Designing a minibinder against a phosphatidylethanolamine-binding protein

The binder covers a patch of beta strands and neighboring loops, edged by a helix, on a phosphatidylethanolamine-binding protein from unclassified Bdellovibrionales. This surface mixes nonpolar side chains with charged groups and exposed backbone. All structures here are computed, and each verdict rests on a prediction about the interface, with no affinity measured.

Target sequence: MDSVSLGSHRELPTKHTADGANHSPPLSWSGIPPYTEELVLLCIDLDSENTPYIHWLVYRIPANSRGLPAGITGGDEIPQVLGALQGRNSAGTLGYVGPNPPYDVGWHHYSFRLYALDQALNDLRPGMSWEELSKLMTGHILQKAELLTRFRRTLAYAV

Starting binder, 81 residues in three helices: QSFYAEFAALEQAIDLLRFAYENSGRLSPEERAEVLAAARRRFSRGSRVLADPEERERFRERAGFDGGELERELARLRALQ

Co-folded model of the target and the binder:
């Protein structure tokens, strides 16, 4: 998995963060395994300490998909991807919420994970949590791919 | 019992370790040490569940690793200790 929006050193541009437009990044992928029925996309903060912090959850993605465009609007469904649903992020909304790490704590690292499933999951609804969905996915994952990114905020600019 | 947070911590540790290795030429020594320290903390948080073979297999299935892949990542994490 890759993104044309990534800067040098795997930094996520501010337009994909709370410091900018808070738009989802464009993503692309290839090499989906044979017998894949559906894909699941997750964005997670790797540096959250107590509870996993979920930035984006997208499921029921068609197995023949090659990526997602930038700026996916929040809500139950994705108009650009027939049948795809969005889950609840850790800010309590449906769809993408960009990085908003504390100032002056160094880099936070964000993983965009793509899971290939060997079956279509039953009884899915919009607004599912990652905890709920990951339980249903257990034992059905053919392959996982990652795009590893980072972002930080510094207080020197807040004046 | 769920172990959701412990499984998440283990998977985060593996991702951080991969970030450090894949970007070693782009990171300063200080940045790399910070990422590896974060990976060690996440591994420490989650590693106790690995003592139970059933929970270890449940983690493998939840995180989508094959057995060889998981063993390699766990060996790399243990080497940080």
């Amino acid at each position: 998995m890759d993104s044309v929006s990534l800067g040098s050193h795997r930094e996520l541009p501010t337009k994909h963060t709370a410091d900018g437009a808070n738009h989802s990044p464009p993503l692309s992928w290839s090499g989906i395994p044979p017998y894949t029925e559906e894909l699941v996309l997750l964005c997670i903060d790797l540096d959250s300490e107590n509870t996993p912090y979920i930035h984006w959850l997208v499921y029921r993605i068609p197995a023949n998909s090659r990526g997602l465009p930038a700026g996916i609007t929040g809500g139950d469904e994705i108009p650009q991807v027939l049948g795809a649903l969005q889950g609840r992020n850790s800010a309590g909304t449906l769809g993408y919420v960009g990085p908003n790490p504390p100032y002056d704590v160094g880099w936070h690292h964000y993983s965009f994970r793509l899971y290939a499933l060997d079956q279509a999951l039953n009884d899915l609804r919009p607004g599912m949590s990652w905890e709920e969905l990951s339980k249903l996915m257990t034992g059905h994952i053919l392959q996982k791919a990652e795009l590893l990114t980072r972002f930080r905020r510094t207080l020197a600019y807040a004046v | 019992q769920s172990f959701y947070a412990e499984f998440a911590a283990l998977e985060q540790a593996i991702d951080l370790l991969r970030f450090a290795y894949e970007n070693s030429g782009r990171l300063s020594p200080e940045e790399r040490a910070e990422v590896l320290a974060a990976a060690r903390r996440r591994f420490s948080r989650g590693s106790r569940v690995l003592a139970d073979p059933e929970e270890r297999e449940r983690f493998r299935e939840r995180a989508g690793f094959d057995g060889g892949e998981l063993e390699r990542e766990l060996a790399r994490l243990r080497a940080l200790q």

Each mutant is made from, and compared with, the best design so far, called the current lead. At first this is the starting binder.

Mutant 1. Y4F has a strongly unfavorable predicted effect on binding. Binder Y4, in helix 1, rests against target P52, W130 and E131. Phenylalanine keeps the ring and drops only the hydroxyl, yet the mutant has no reliable pose. The original contacts do not explain so large a change.

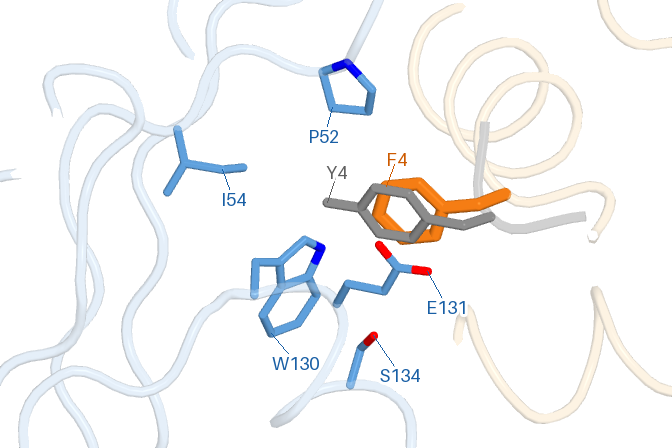
Y4F near target P52, W130 and E131, with the old side chain gray, the new one orange and target residues blue. Here and below, any dashes link polar atoms that lie close in one sampled model; the text goes by what most predictions agree on, which may be fewer bonds.

Mutant 2. Incorporating A8V and Q12R is predicted to reduce affinity sharply. In helix 1, binder A8 touches target P52, while binder Q12 lies against target L46 and hydrogen-bonds to the backbone of target D45. Both replacements add bulk, and arginine adds charge, but no dependable complex emerges to show which matters.

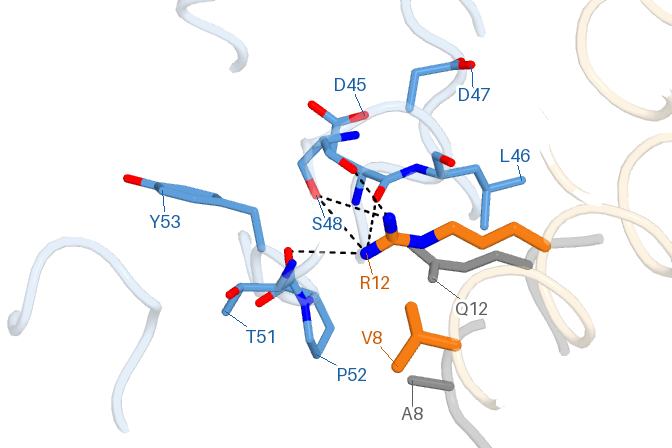
A8V and Q12R near target D45, L46 and P52.

Mutant 3. Consider L16I, R18G, R42L and R45Y, which together greatly worsen predicted binding. Binder L16 sits on target L46 and H109, and binder R18 pairs with target E146. From helix 2, binder R42 and R45 hydrogen-bond to the backbone of target loop 46–50. Removing these arginines may cost too much polar contact, though the mutant's placement is too uncertain to tell.

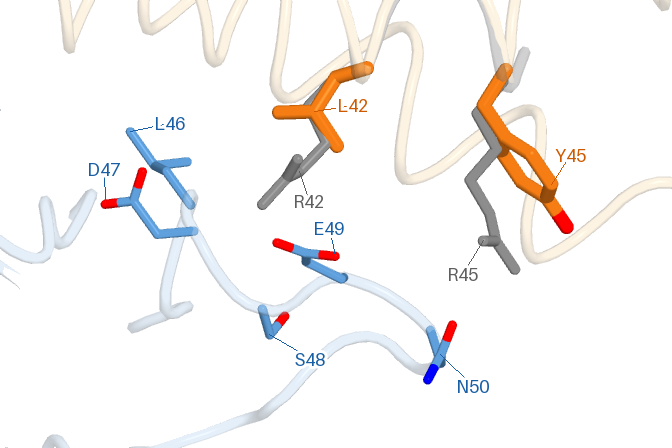
R42L and R45Y overlaid on the lead's pose, beside target residues L46 to N50.

Mutant 4. With F65W, the binder may well bind far less avidly, the prediction suggests. Binder F65, in the loop after helix 3, leans on target K144. The larger indole may fit poorly there, but there is no credible pose to confirm this.

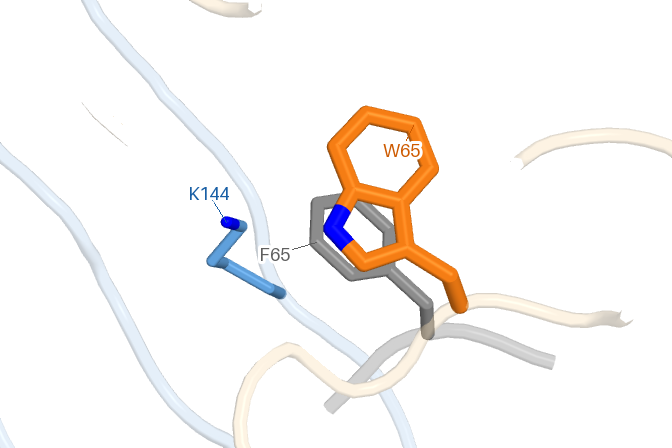
F65W beside target K144.

Mutant 5. With Y4R, Q12R, L16V and R26P, the binder's predicted hold loosens severely, leaving its position unresolved. The mutations remove the ring beside target W130, alter the binder residues on target L46, and put proline where the lead makes a backbone hydrogen bond with target H9. Proline lacks an amide hydrogen and strains helices, but it is only one suspect.

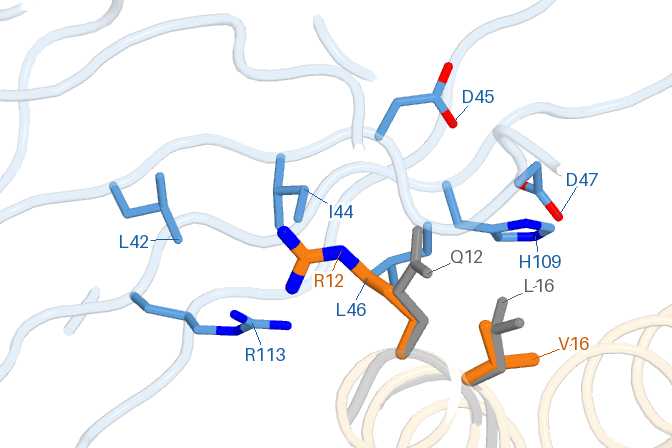
Q12R and L16V overlaid on the lead's pose, near target D45, L46 and H109.

Mutant 6. The set Y4R, L16V, S24F and A63V is computed to be highly unfavorable for binding. Binder S24 has no consistent target partner, and binder A63 hydrogen-bonds through its backbone to target K144. As in mutant 5, losing the ring at binder position 4 and shortening L16 could weaken nonpolar packing, although no trustworthy pose shows it.

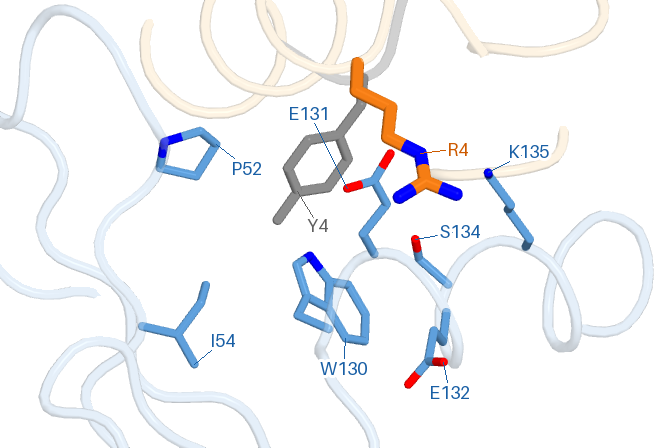
Y4R overlaid on the lead's pose, near target P52, W130 and E131.

Mutant 7. Incorporating E61Q is expected to cut affinity substantially. Binder E61, in helix 3, lies against target G139. Glutamine removes the charge while keeping nearly the same shape, so that contact offers little explanation for why the complex can no longer be placed reliably.

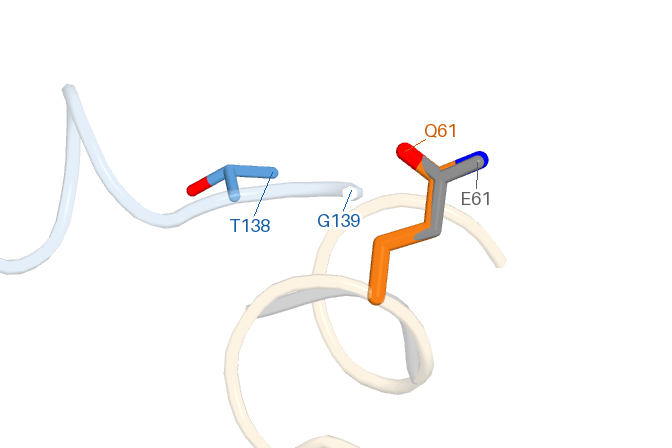
E61Q overlaid on the lead's pose, beside target T138 and G139.

Mutant 8. Consider R18N, R26A, R42G and F65H, which make modelled binding much worse. They remove the arginines that reach target E146 and loop 46–49, and put a smaller, polar ring beside target K144. Any relief from removing binder R26 near the like-charged target R10 seems insufficient, and no convincing pose remains.

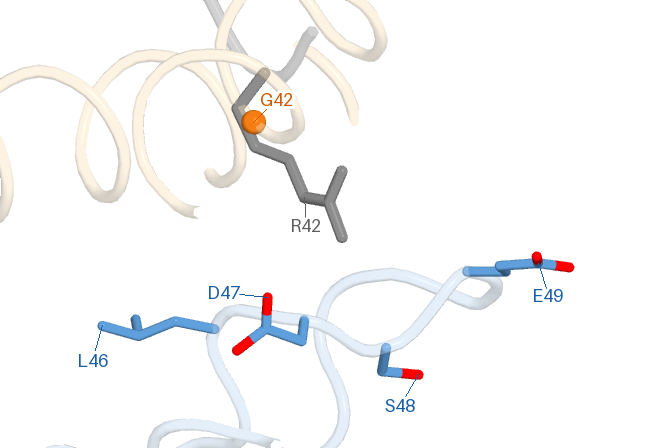
R42G beside target L46, D47, S48 and E49.

Mutant 9. With D15L and L16F, the binder is predicted to bind much less avidly. Binder D15 hydrogen-bonds to target S111 and forms a salt bridge with target R113, neither of which leucine can do. Phenylalanine might also crowd target L46 and H109. Without a dependable pose, both explanations stay tentative.

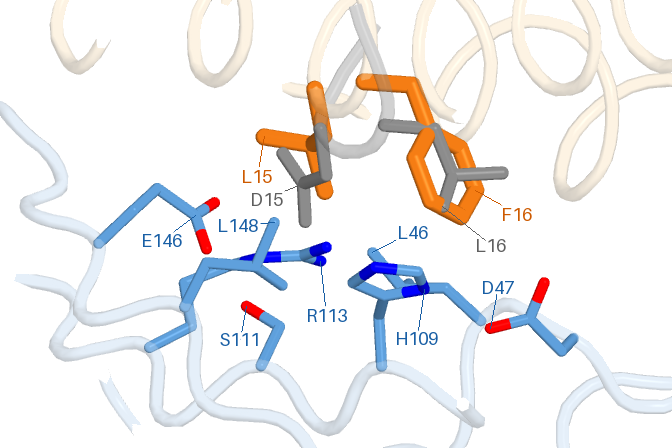
D15L and L16F near target L46, H109, S111 and R113.

Mutant 10. With N23D, the predicted hold is essentially unchanged. Binder N23, in helix 1, only grazes target R10, whereas aspartate forms a salt bridge with it. Packing on target L148 and G139 is lost elsewhere, perhaps cancelling the gain. The starting binder remains the current lead.

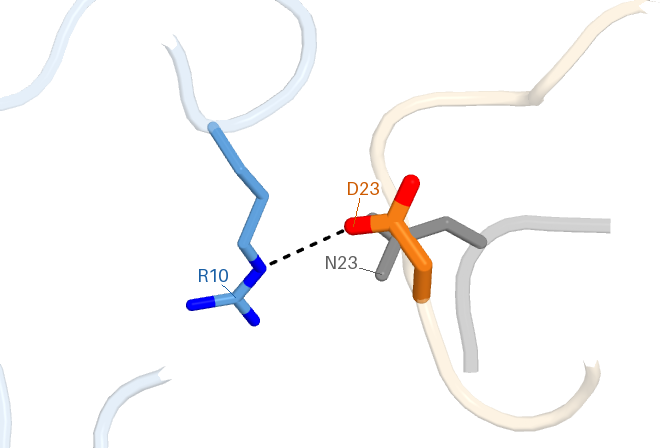
N23D beside target R10.

Mutant 11. Y4F with E61Q has a favorable predicted effect on binding. Binder F4 still meets target P52, W130 and E131, and binder Q61 still touches target G139. Each mutation fared badly alone, and these unchanged contacts do not explain why the pair succeeds. Both carry forward in the current lead.

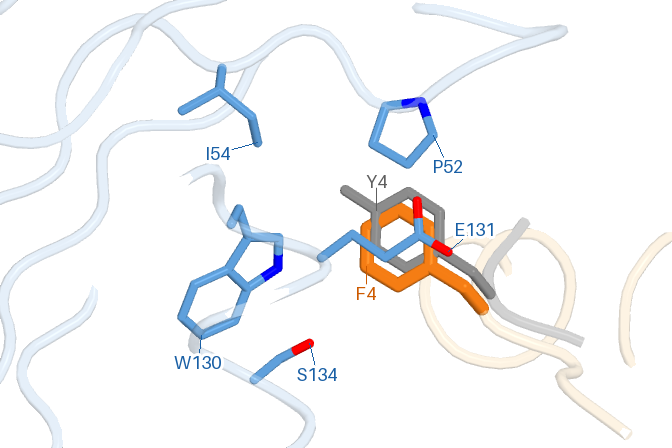
Y4F near target P52, W130 and E131.

Mutant 12. Incorporating A8V is predicted to boost affinity. Valine keeps alanine's contact with target P52, and its extra methyl groups plausibly cover that nonpolar ring better, even as binder R42 loses contacts with target L46 and D47. The mutation joins the current lead. Its different fate in mutant 2 could reflect either Q12R or the earlier background.

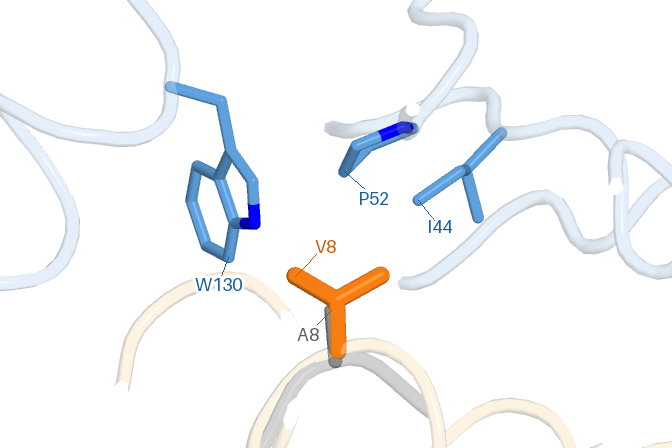
A8V near target I44, P52 and W130.

Mutant 13. Consider F4Y, F19K, Q61I and G64F, which markedly worsen predicted binding and leave no reliable pose. Binder F19 rests across target R10, H109, L148 and R150, so lysine replaces a well-packed ring with positive charge near arginines. That is a plausible cause, but the restored hydroxyl near target W130 and the changes near target G139 and I141 may contribute.

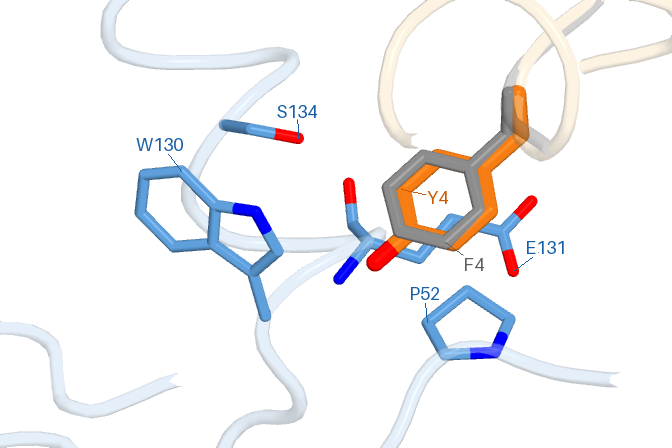
F4Y overlaid on the lead's pose, near target P52, W130 and E131.

Mutant 14. With F19M and L27E, the binder may well bind far less avidly, according to the model. Binder M19 retains target R10, H109 and L148 but loses R150, while binder loop residue 27 barely reaches the target before or after. Binder N23 gains a hydrogen bond to target R10, but links to target S111 and E146 disappear. A flat ring may seat helix 1 better than flexible methionine, though F19M is not tested alone.

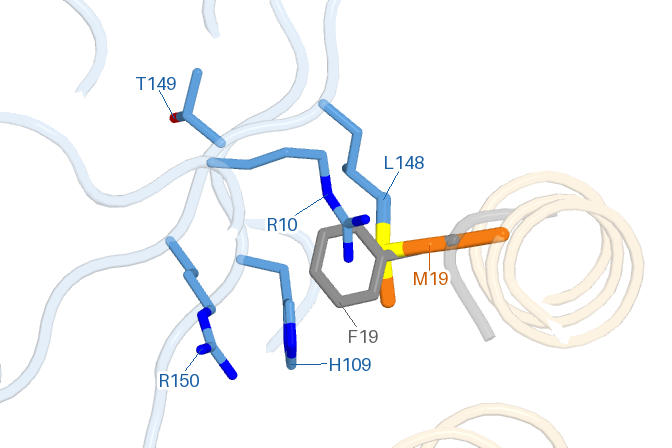
F19M near target R10, H109, L148 and R150.

Mutant 15. With D15S, the computed hold stays about the same. Serine gives up the bonds to target S111 and R113, but replaces a like-charge encounter with target E146 by a hydrogen bond. These effects may balance, and the current lead keeps D15.

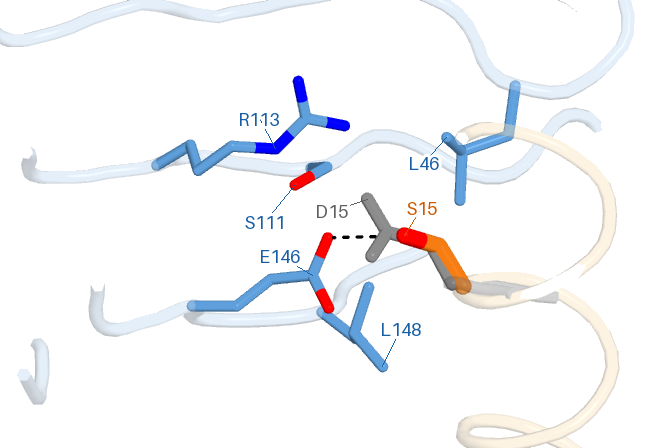
D15S near target S111, R113 and E146.

Mutant 16. The combination A5E, R26E, R42Q and R62F is predicted to be favorable for binding. Binder E5 newly touches target P52, while binder position 26 still only brushes target H9. Binder Q42 hydrogen-bonds to the backbone of target L46 and S48, where arginine had reached S48 and E49. Binder F62 stays on target S134 but gives up target K135 and T138. Less positive charge near target R10 and K135 may help, though no mutation can be credited individually. All four enter the current lead.

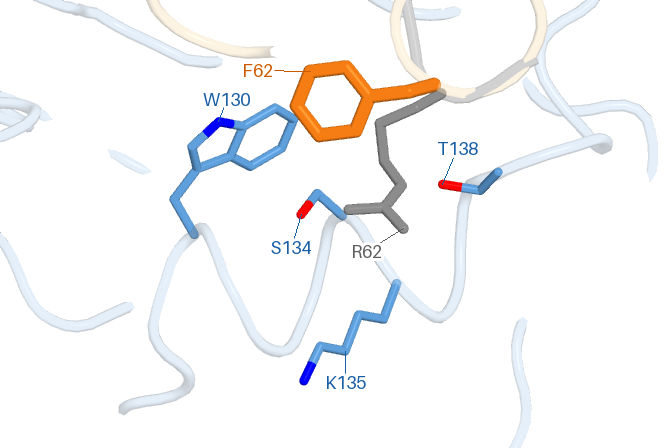
R62F near target W130, S134, K135 and T138.

Mutant 17. Incorporating Q12W, R45Q, Q61W and F62Y is expected to reduce affinity greatly. Binder W12 spreads over target L46, S111, R113 and L148, the pose shifts, and binder D15 loses its contacts with target L46, S111 and L148. Binder Q45 drops the backbone bonds to target S48 and E49, while binder W61 and Y62 stay on target G139 and S134. Tryptophan at 12 may displace helix 1, and new salt bridges elsewhere apparently do not compensate.

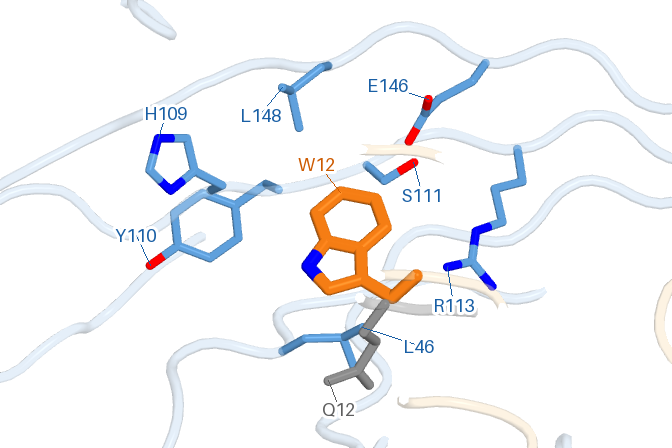
Q12W near target L46, S111, R113 and L148.

Mutant 18. Consider E11L, which leaves predicted binding about where it was. Binder E11 forms salt bridges with target R113 and K144 and a hydrogen bond with target Y115. Leucine instead nestles against target R113 and W130, perhaps trading polar bonds for comparable nonpolar contact. The current lead keeps E11.

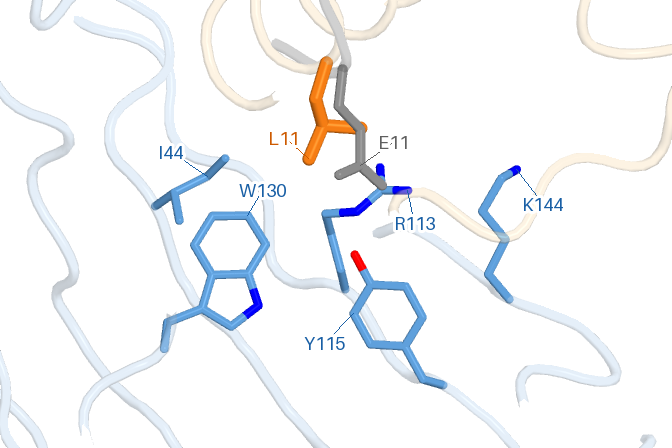
E11L near target R113, Y115, W130 and K144.

The best design overall is mutant 16, which carries Y4F, A5E, A8V, R26E, R42Q, E61Q and R62F. Its interface is confidently modelled, and its predicted binding is far better than the starting binder's.

Final sequence: QSFFEEFVALEQAIDLLRFAYENSGELSPEERAEVLAAARRQFSRGSRVLADPEERERFRQFAGFDGGELERELARLRALQ

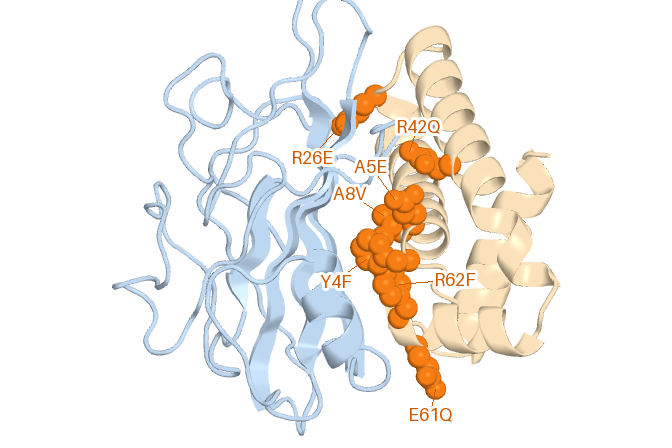
The final complex, with the target pale blue, the binder pale orange and side chains that differ from the start as orange spheres.

The predictions favor a binder whose first helix carries most of the interface with well-fitted nonpolar side chains: F4 at target W130, V8 at target P52, L16 at target L46 and H109, and F19 across target H109, L148 and R150. Between these, acidic binder residues 11 and 15 complement target R113, although leucine at 11 or serine at 15 does about as well.

Around this core, the favored design pairs binder R18 with target E146 and binder E31 with target R150, and offers hydrogen-bond donors at 42 and 45 to the backbone of target loop 46–49. Binder Q61, F62 and F65 cover target G139, S134 and K144.

The predictions argue against tryptophan at binder position 65 and, less directly because other mutations came along, against bulky residues at 12 or replacing L16 or F19. They also give no automatic reward for an added salt bridge, and they favor judging mutations in context, since changes that fare badly alone can help together.